Engineer: A tyrosine on an exposed strand marks this site on our target, small ribosomal subunit protein bS6 from Chloroflexota.

The target sequence is: MRTYEVVYIVQSDLDEEALTAFSERIQNVITANGGEIVKVDSMGRRRLAYPIQKRQAGYYMLMHARMERPAILEMERALRLSEDVLRYIVVRLDEVEPVEESVGEPVEEPFEAPVIEEPEESSEVAEEE

The starting minibinder, 63 residues long, is: SPAEEALLRLYQYLLAGDNPESLPKARKALREYLKSKDEEVREIARRYLKILKNGNYKVFFIQ

The predicted pose of the binder on its target:
Amino acid sequence: MRTYEVVYIVQSDLDEEALTAFSERIQNVITANGGEIVKVDSMGRRRLAYPIQKRQAGYYMLMHARMERPAILEMERALRLSEDVLRYIVVRLDEVEPVEESVGEPVEEPFEAPVIEEPEESSEVAEEE
Amino acid sequence: SPAEEALLRLYQYLLAGDNPESLPKARKALREYLKSKDEEVREIARRYLKILKNGNYKVFFIQ
């Protein structure tokens, strides 16, 4: 089980009771899936570096949680389903040096997974004529 | 606290989305944090510079 730092931005139109209820809901999703909450910190309403969904500000919520994959996936699902979450970042905190990969977990997963930008190659057909 | 303010500023850049200057600005801020008189701020700088190099983070933009 690893410790993760999760920061998410909530729209600033919610009152504090709604923010608290949402935060507790996310925490419950994590614990229901075998995770452990280490820290929760409301960092307050802050200006965004640039507008998100035409908003100039949002509430920054910080959380540290110990999670395994099921808890991470369910937490991310809950964040994505919420219409109040503007963005989130998940940071893996290293309390120990990154594994030298001797573990061989599916590191061969193709993470050079192509950023398949769809406007790809209507351009190479012109050679035919 | 100075450490919390440093983290907040860092997150403001990291969560800036598709702005091509967001990572350069984050790195610049981290290099400035390395010069901070506050030891916690310097530790944050070292940690996040390593995290950025190793890619030990995932940003999700709900758009």

How do they meet?

Analyst: Nothing here has been made or measured; structures and outcomes alike are computed. The binder's strand pairs with the target's, backbone to backbone, at that tyrosine, Y88, and at V90. Its first helix lies across target V7, I9, M43 and I89. Each trial changes the incumbent, the best design so far.

Engineer: Does the E5D, V59A, F61H variant bind less well than the start?

Analyst: No, it is predicted to bind about as well, so the start stays. Binder position 5 has no steady contact with either acid. Alanine still meets target I89 and histidine target R87, suggesting some latitude at both strand positions, although binder L15 loses its backbone hydrogen bond to R87.

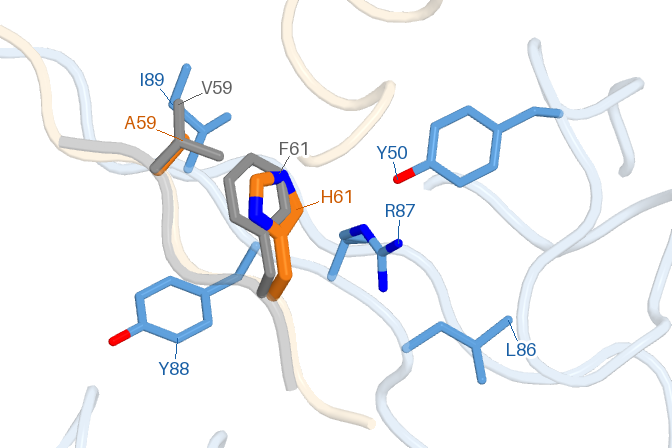
V59A and F61H beside target R87, Y88 and I89, with old side chains gray, new ones orange and target residues blue. The close-ups each come from a single predicted structure, whose polar contacts are dashed; a bond that most other predictions lack is treated as absent in the text.

Engineer: Were the binder to carry Y11V and F61Y, how would it fare?

Analyst: Likely on par with the incumbent, which stays. Valine keeps the packing on target V7 but gives up the hydrogen bond to target E5, while the new tyrosine still rests on target R87. The binder shifts, and fresh packing by its L7 and Q12 may compensate.

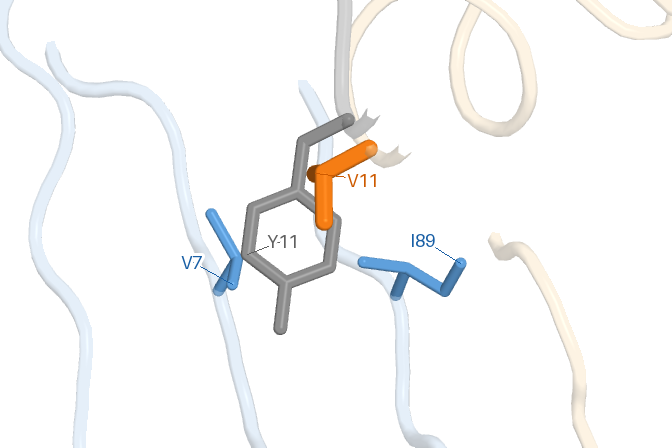
Y11V near target V7 and I89, with the old binder laid onto the new pose.

Engineer: Do N56S and K58S do anything to binding at all?

Analyst: Not really; they are predicted to be neutral and are not kept. Both positions hold their backbone hydrogen bonds, to target R92 and V90 respectively. Such bonds need no particular side chain, which may explain why serine passes.

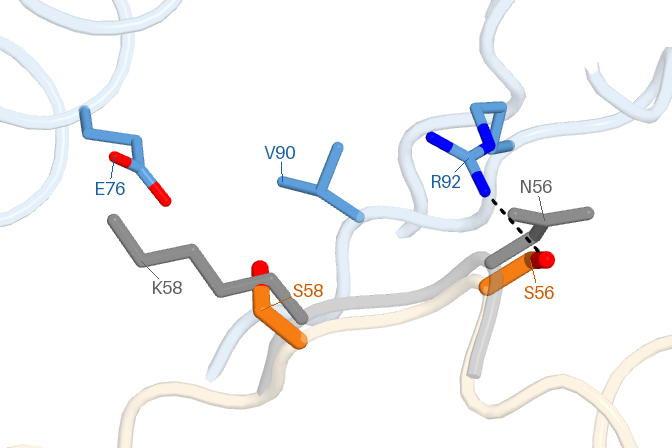
N56S and K58S near target E76, V90 and R92, with the old binder laid onto the new pose.

Engineer: Give me a call on E4R with I62N: keep, cut, or indifferent?

Analyst: Keep; predicted binding improves, making this the incumbent. The old glutamate sits near a like charge, target D41. Arginine forms a salt bridge there, hydrogen-bonds to the target's S42 backbone and lies against M43. Near the binder's tail, asparagine trades isoleucine's packing on target R80, V85 and Y88 for hydrogen bonds to the V85 and L86 backbone. Either change could supply the gain.

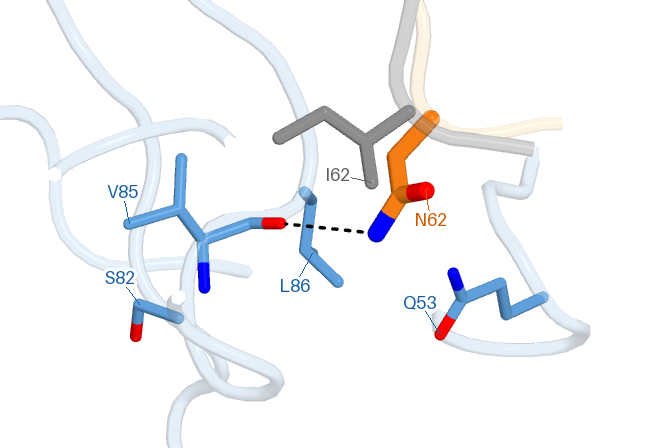
I62N among target Q53, S82, V85 and L86, with the old binder laid onto the new pose.

Engineer: Does the L7R, L8T variant bind less well than the incumbent?

Analyst: No, modelled binding is about level, so neither is adopted. Binder L7 only grazes the target, whereas arginine makes a salt bridge with target E5. Threonine retains target M43 and R46 but loses Y60, and binder R4 slips off M43. Gains and losses may cancel.

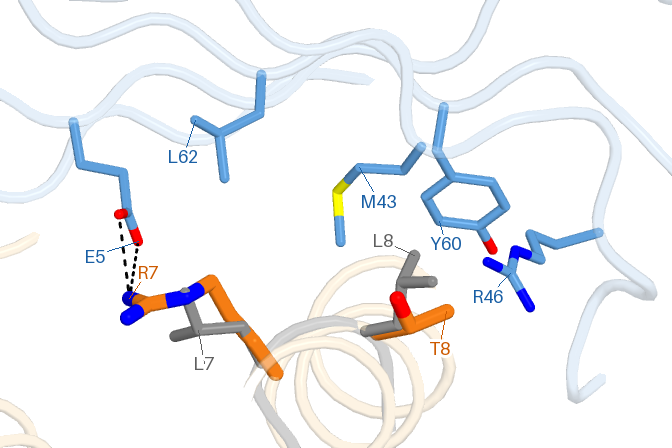
L7R and L8T facing target E5, M43, R46, Y60 and L62.

Engineer: How would a binder carrying L8D and L15F fare?

Analyst: Likely worse, so both leucines stay. Aspartate pairs with target R46 but gives up M43 and Y60. Phenylalanine adds target V7 and Y60 to the leucine's I9, R87, Y88 and I89, yet the binder moves and its E5 loses a salt bridge to target R46. Charge on a greasy patch or excess bulk could be responsible.

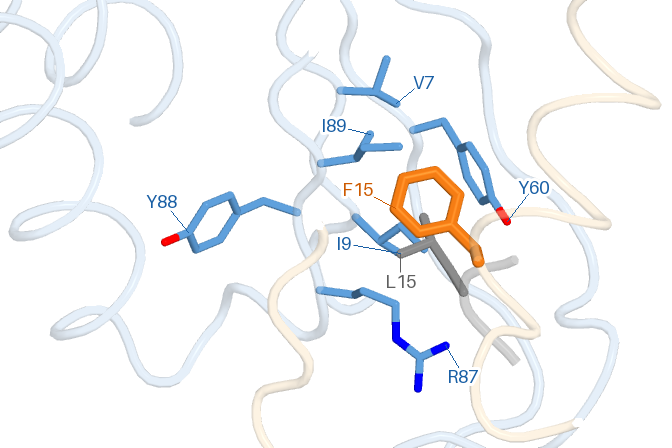
L15F among target V7, I9, Y60, R87, Y88 and I89.

Engineer: Do R4Y and Y57V affect binding at all?

Analyst: Yes, they weaken it in the prediction and are dropped. Tyrosine at 4 still touches target M43 but loses the D41 salt bridge and S42 hydrogen bond. In a shifted pose, valine at 57 keeps target V91 and adds I89, so the missing arginine seems the likelier cause.

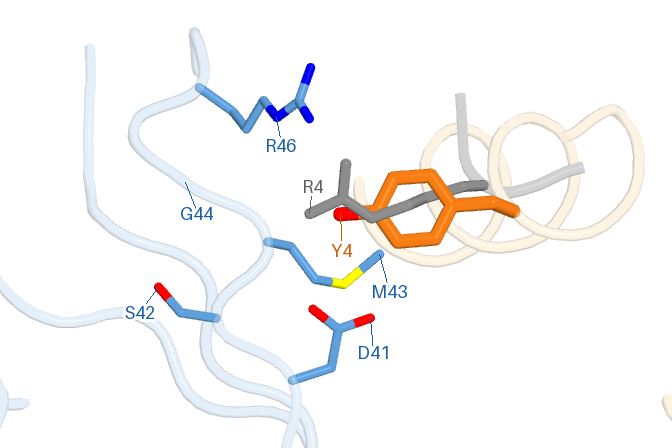
R4Y beside target D41, S42, M43 and R46.

Engineer: Keep, cut, or indifferent on F60L with F61Q?

Analyst: Indifferent; computed binding is flat and the incumbent stands. Despite some repositioning, leucine preserves both packing and backbone pairing with target Y88, and glutamine lies against target R87 as phenylalanine does. Neither position appears to need a ring.

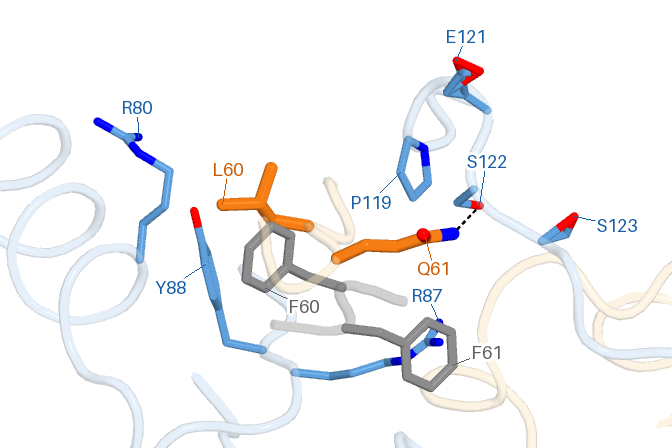
F60L and F61Q near target R80, R87 and Y88.

Engineer: Does the I51F, F60H variant bind less well than the incumbent?

Analyst: Yes, it is predicted to bind less well, and is set aside. In the binder's third helix, phenylalanine reaches beyond target V91 to L93 and V96. Histidine keeps the contacts with target Y88 and adds R80. The pose moves, perhaps to accommodate the bulk at 51, but the added contacts alone don't explain the loss.

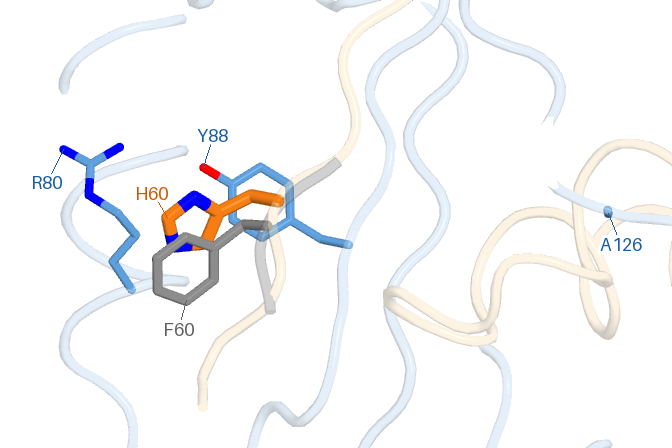
F60H beside target R80 and Y88.

Engineer: Were the binder to carry R4G and L15V, how would it compare?

Analyst: Likely worse, so the incumbent holds. Glycine forfeits all of arginine's contacts with target D41, S42 and M43. Valine still meets target I9, R87 and I89 but no longer Y88, and binder L14 comes off I89. Both truncations plausibly cost something.

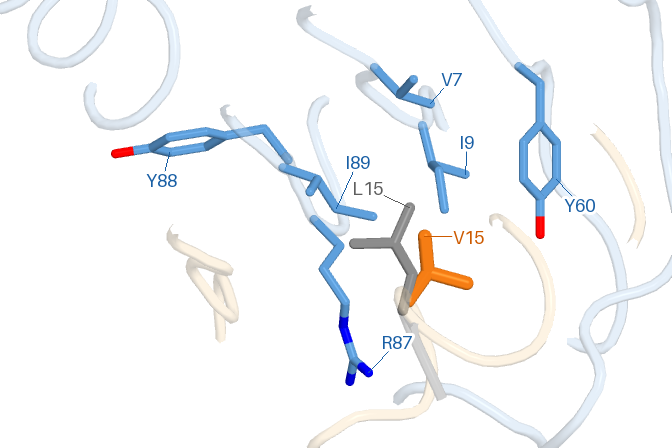
L15V among target I9, R87, Y88 and I89.

Engineer: Do N56D and F60H do anything to binding?

Analyst: Yes, they strengthen predicted binding, and both enter the incumbent. Aspartate keeps the backbone pairing with target R92 and turns a hydrogen bond to it into a salt bridge. Histidine again adds target R80, and binder N62 now packs against target V85. Since F60H also appears in the losing pair with I51F, the difference points to a helpful aspartate, a harmful phenylalanine, or both.

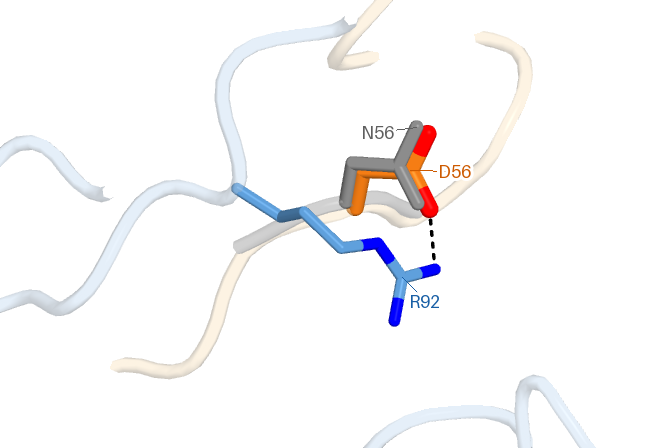
N56D beside target R92, with the old binder laid onto the new pose.

Engineer: What is your call on L8K, E32Y and Y48L?

Analyst: Cut; predicted binding is far worse. The variant cannot be placed reliably, so its contacts are unknown. In the incumbent, L8 sits on target M43, R46 and Y60, binder Y48 engages target E5 and V91, and binder E32 has no lasting partner. Lysine beside target R46 might be repelled, but the three changes cannot be separated.

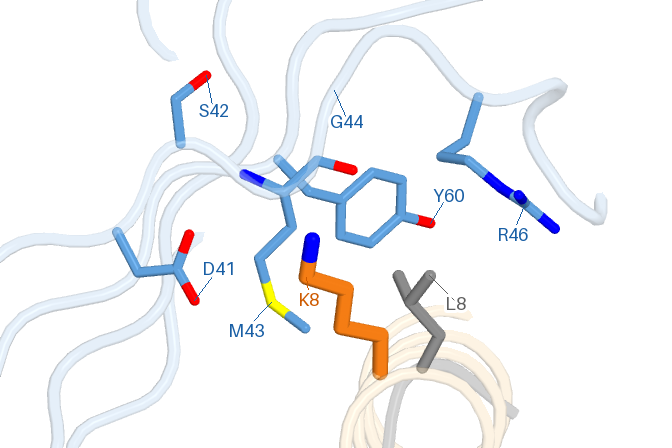
L8K near target M43, R46 and Y60, with the variant laid onto the earlier design's pose.

Engineer: Does the Y48F, K50R, K58R variant bind less well than the incumbent?

Analyst: No, it is predicted to bind better, and all three carry forward. Arginine at 58 keeps lysine's salt bridge to target E76 and backbone bond to V90, and also packs against E76. As the pose adjusts, position 48 lets go of target E5 and V91, and position 50 loses its salt bridge to target D94. The closer fit at E76 may help, but the contacts explain the gain only partly.

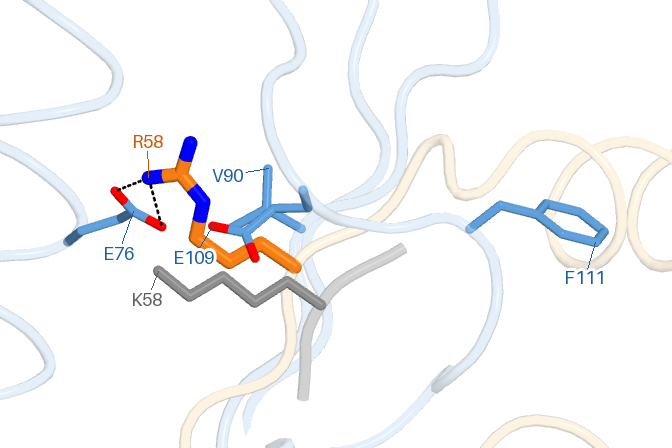
K58R near target E76, V90, E109 and F111.

Engineer: How would the binder fare with A16V and K53M?

Analyst: Likely far worse, so neither stays. Valine touches target Y50 just as alanine does, and binder position 53 has no stable contact either way. The binder shifts and its D18 loses a salt bridge to target R87. Branched valine may crowd Y50 or suit the helix poorly, though the contacts hardly account for so large a drop.

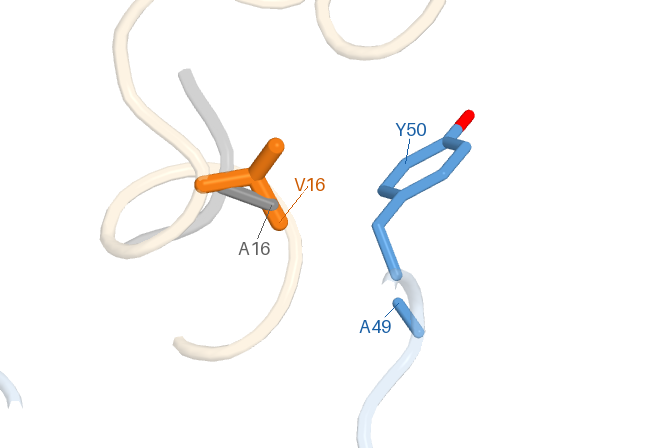
A16V beside target A49 and Y50, with the old binder laid onto the new pose.

Engineer: Do E5K, L15M and L23Q make any difference?

Analyst: Yes, they greatly weaken modelled binding and are discarded. Binder E5 brushes target R46; lysine makes no steady contact and may be repelled. Methionine covers much of leucine's patch in an altered pose, gaining target V7 and losing Y60. Binder position 23 stays off the interface, so glutamine might instead unsettle the fold. No single cause stands out.

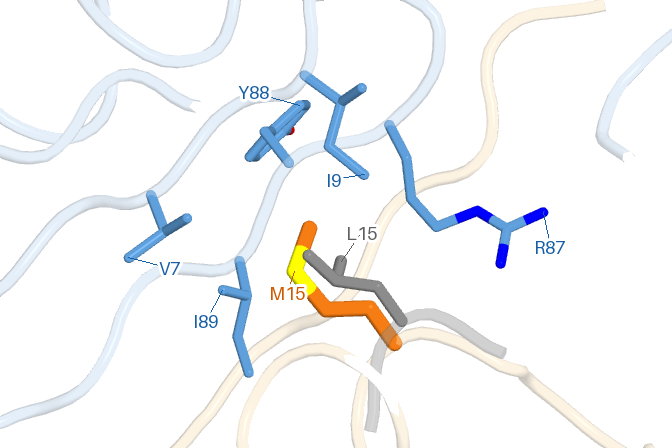
L15M among target V7, I9, R87, Y88 and I89, with the old binder laid onto the new pose.

Engineer: Give me a call on I51V with V59I: keep, cut, or indifferent?

Analyst: Keep; predicted binding improves, giving a new incumbent. Position 51 still rests on target V91 and position 59 on target I89, while the pose shifts and binder N62 loses a backbone hydrogen bond to target Q53. A subtly better fit is plausible, but the contacts don't show why.

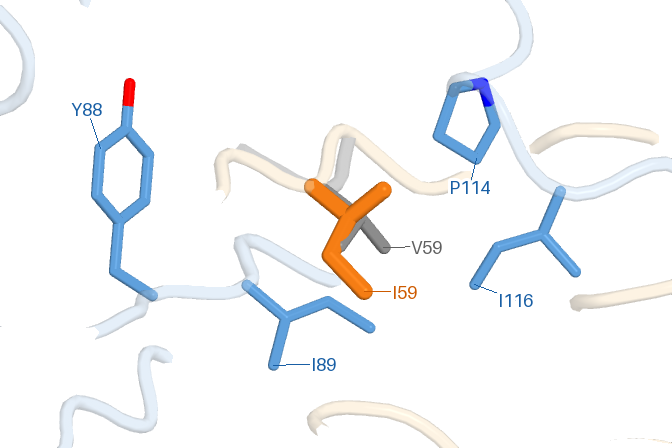
V59I near target Y88, I89, P114 and I116.

Engineer: Which design is best overall?

Analyst: That one, which is predicted to bind far better than the start, with a confidently modelled interface. It carries E4R, Y48F, K50R, I51V, N56D, K58R, V59I, F60H and I62N.

Its sequence is: SPAREALLRLYQYLLAGDNPESLPKARKALREYLKSKDEEVREIARRFLRVLKNGDYRIHFNQ

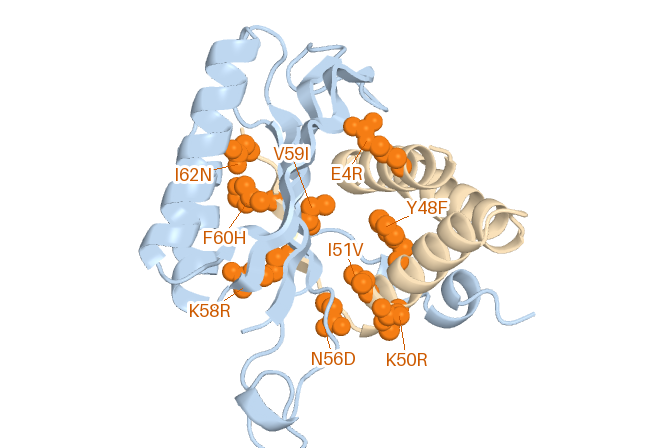
The whole final complex, target pale blue and binder pale orange, with side chains that differ from the start as orange spheres.

Engineer: So what does this target want from a binder?

Analyst: The predictions favor a paired strand and a hydrophobic helix face, edged with complementary charges, though every change comes in company and individual roles remain inferences. Binder D56, R58, H60 and N62 pair with the target backbone at R92, V90, Y88 and L86. Binder L8, Y11 and L15 cover the patch from target M43 to I89, and modest aliphatic side chains at binder 51 and 59 suit target V91 and I89. At the edges, the favored choices are arginine at 4 for target D41, aspartate at 56 for target R92 and arginine at 58 for target E76. Binder position 61 accepts varied side chains.

The predictions lean against losing the binder's R4, placing a charge at 8 or lysine at 5, replacing L15, and enlarging 16 or 51.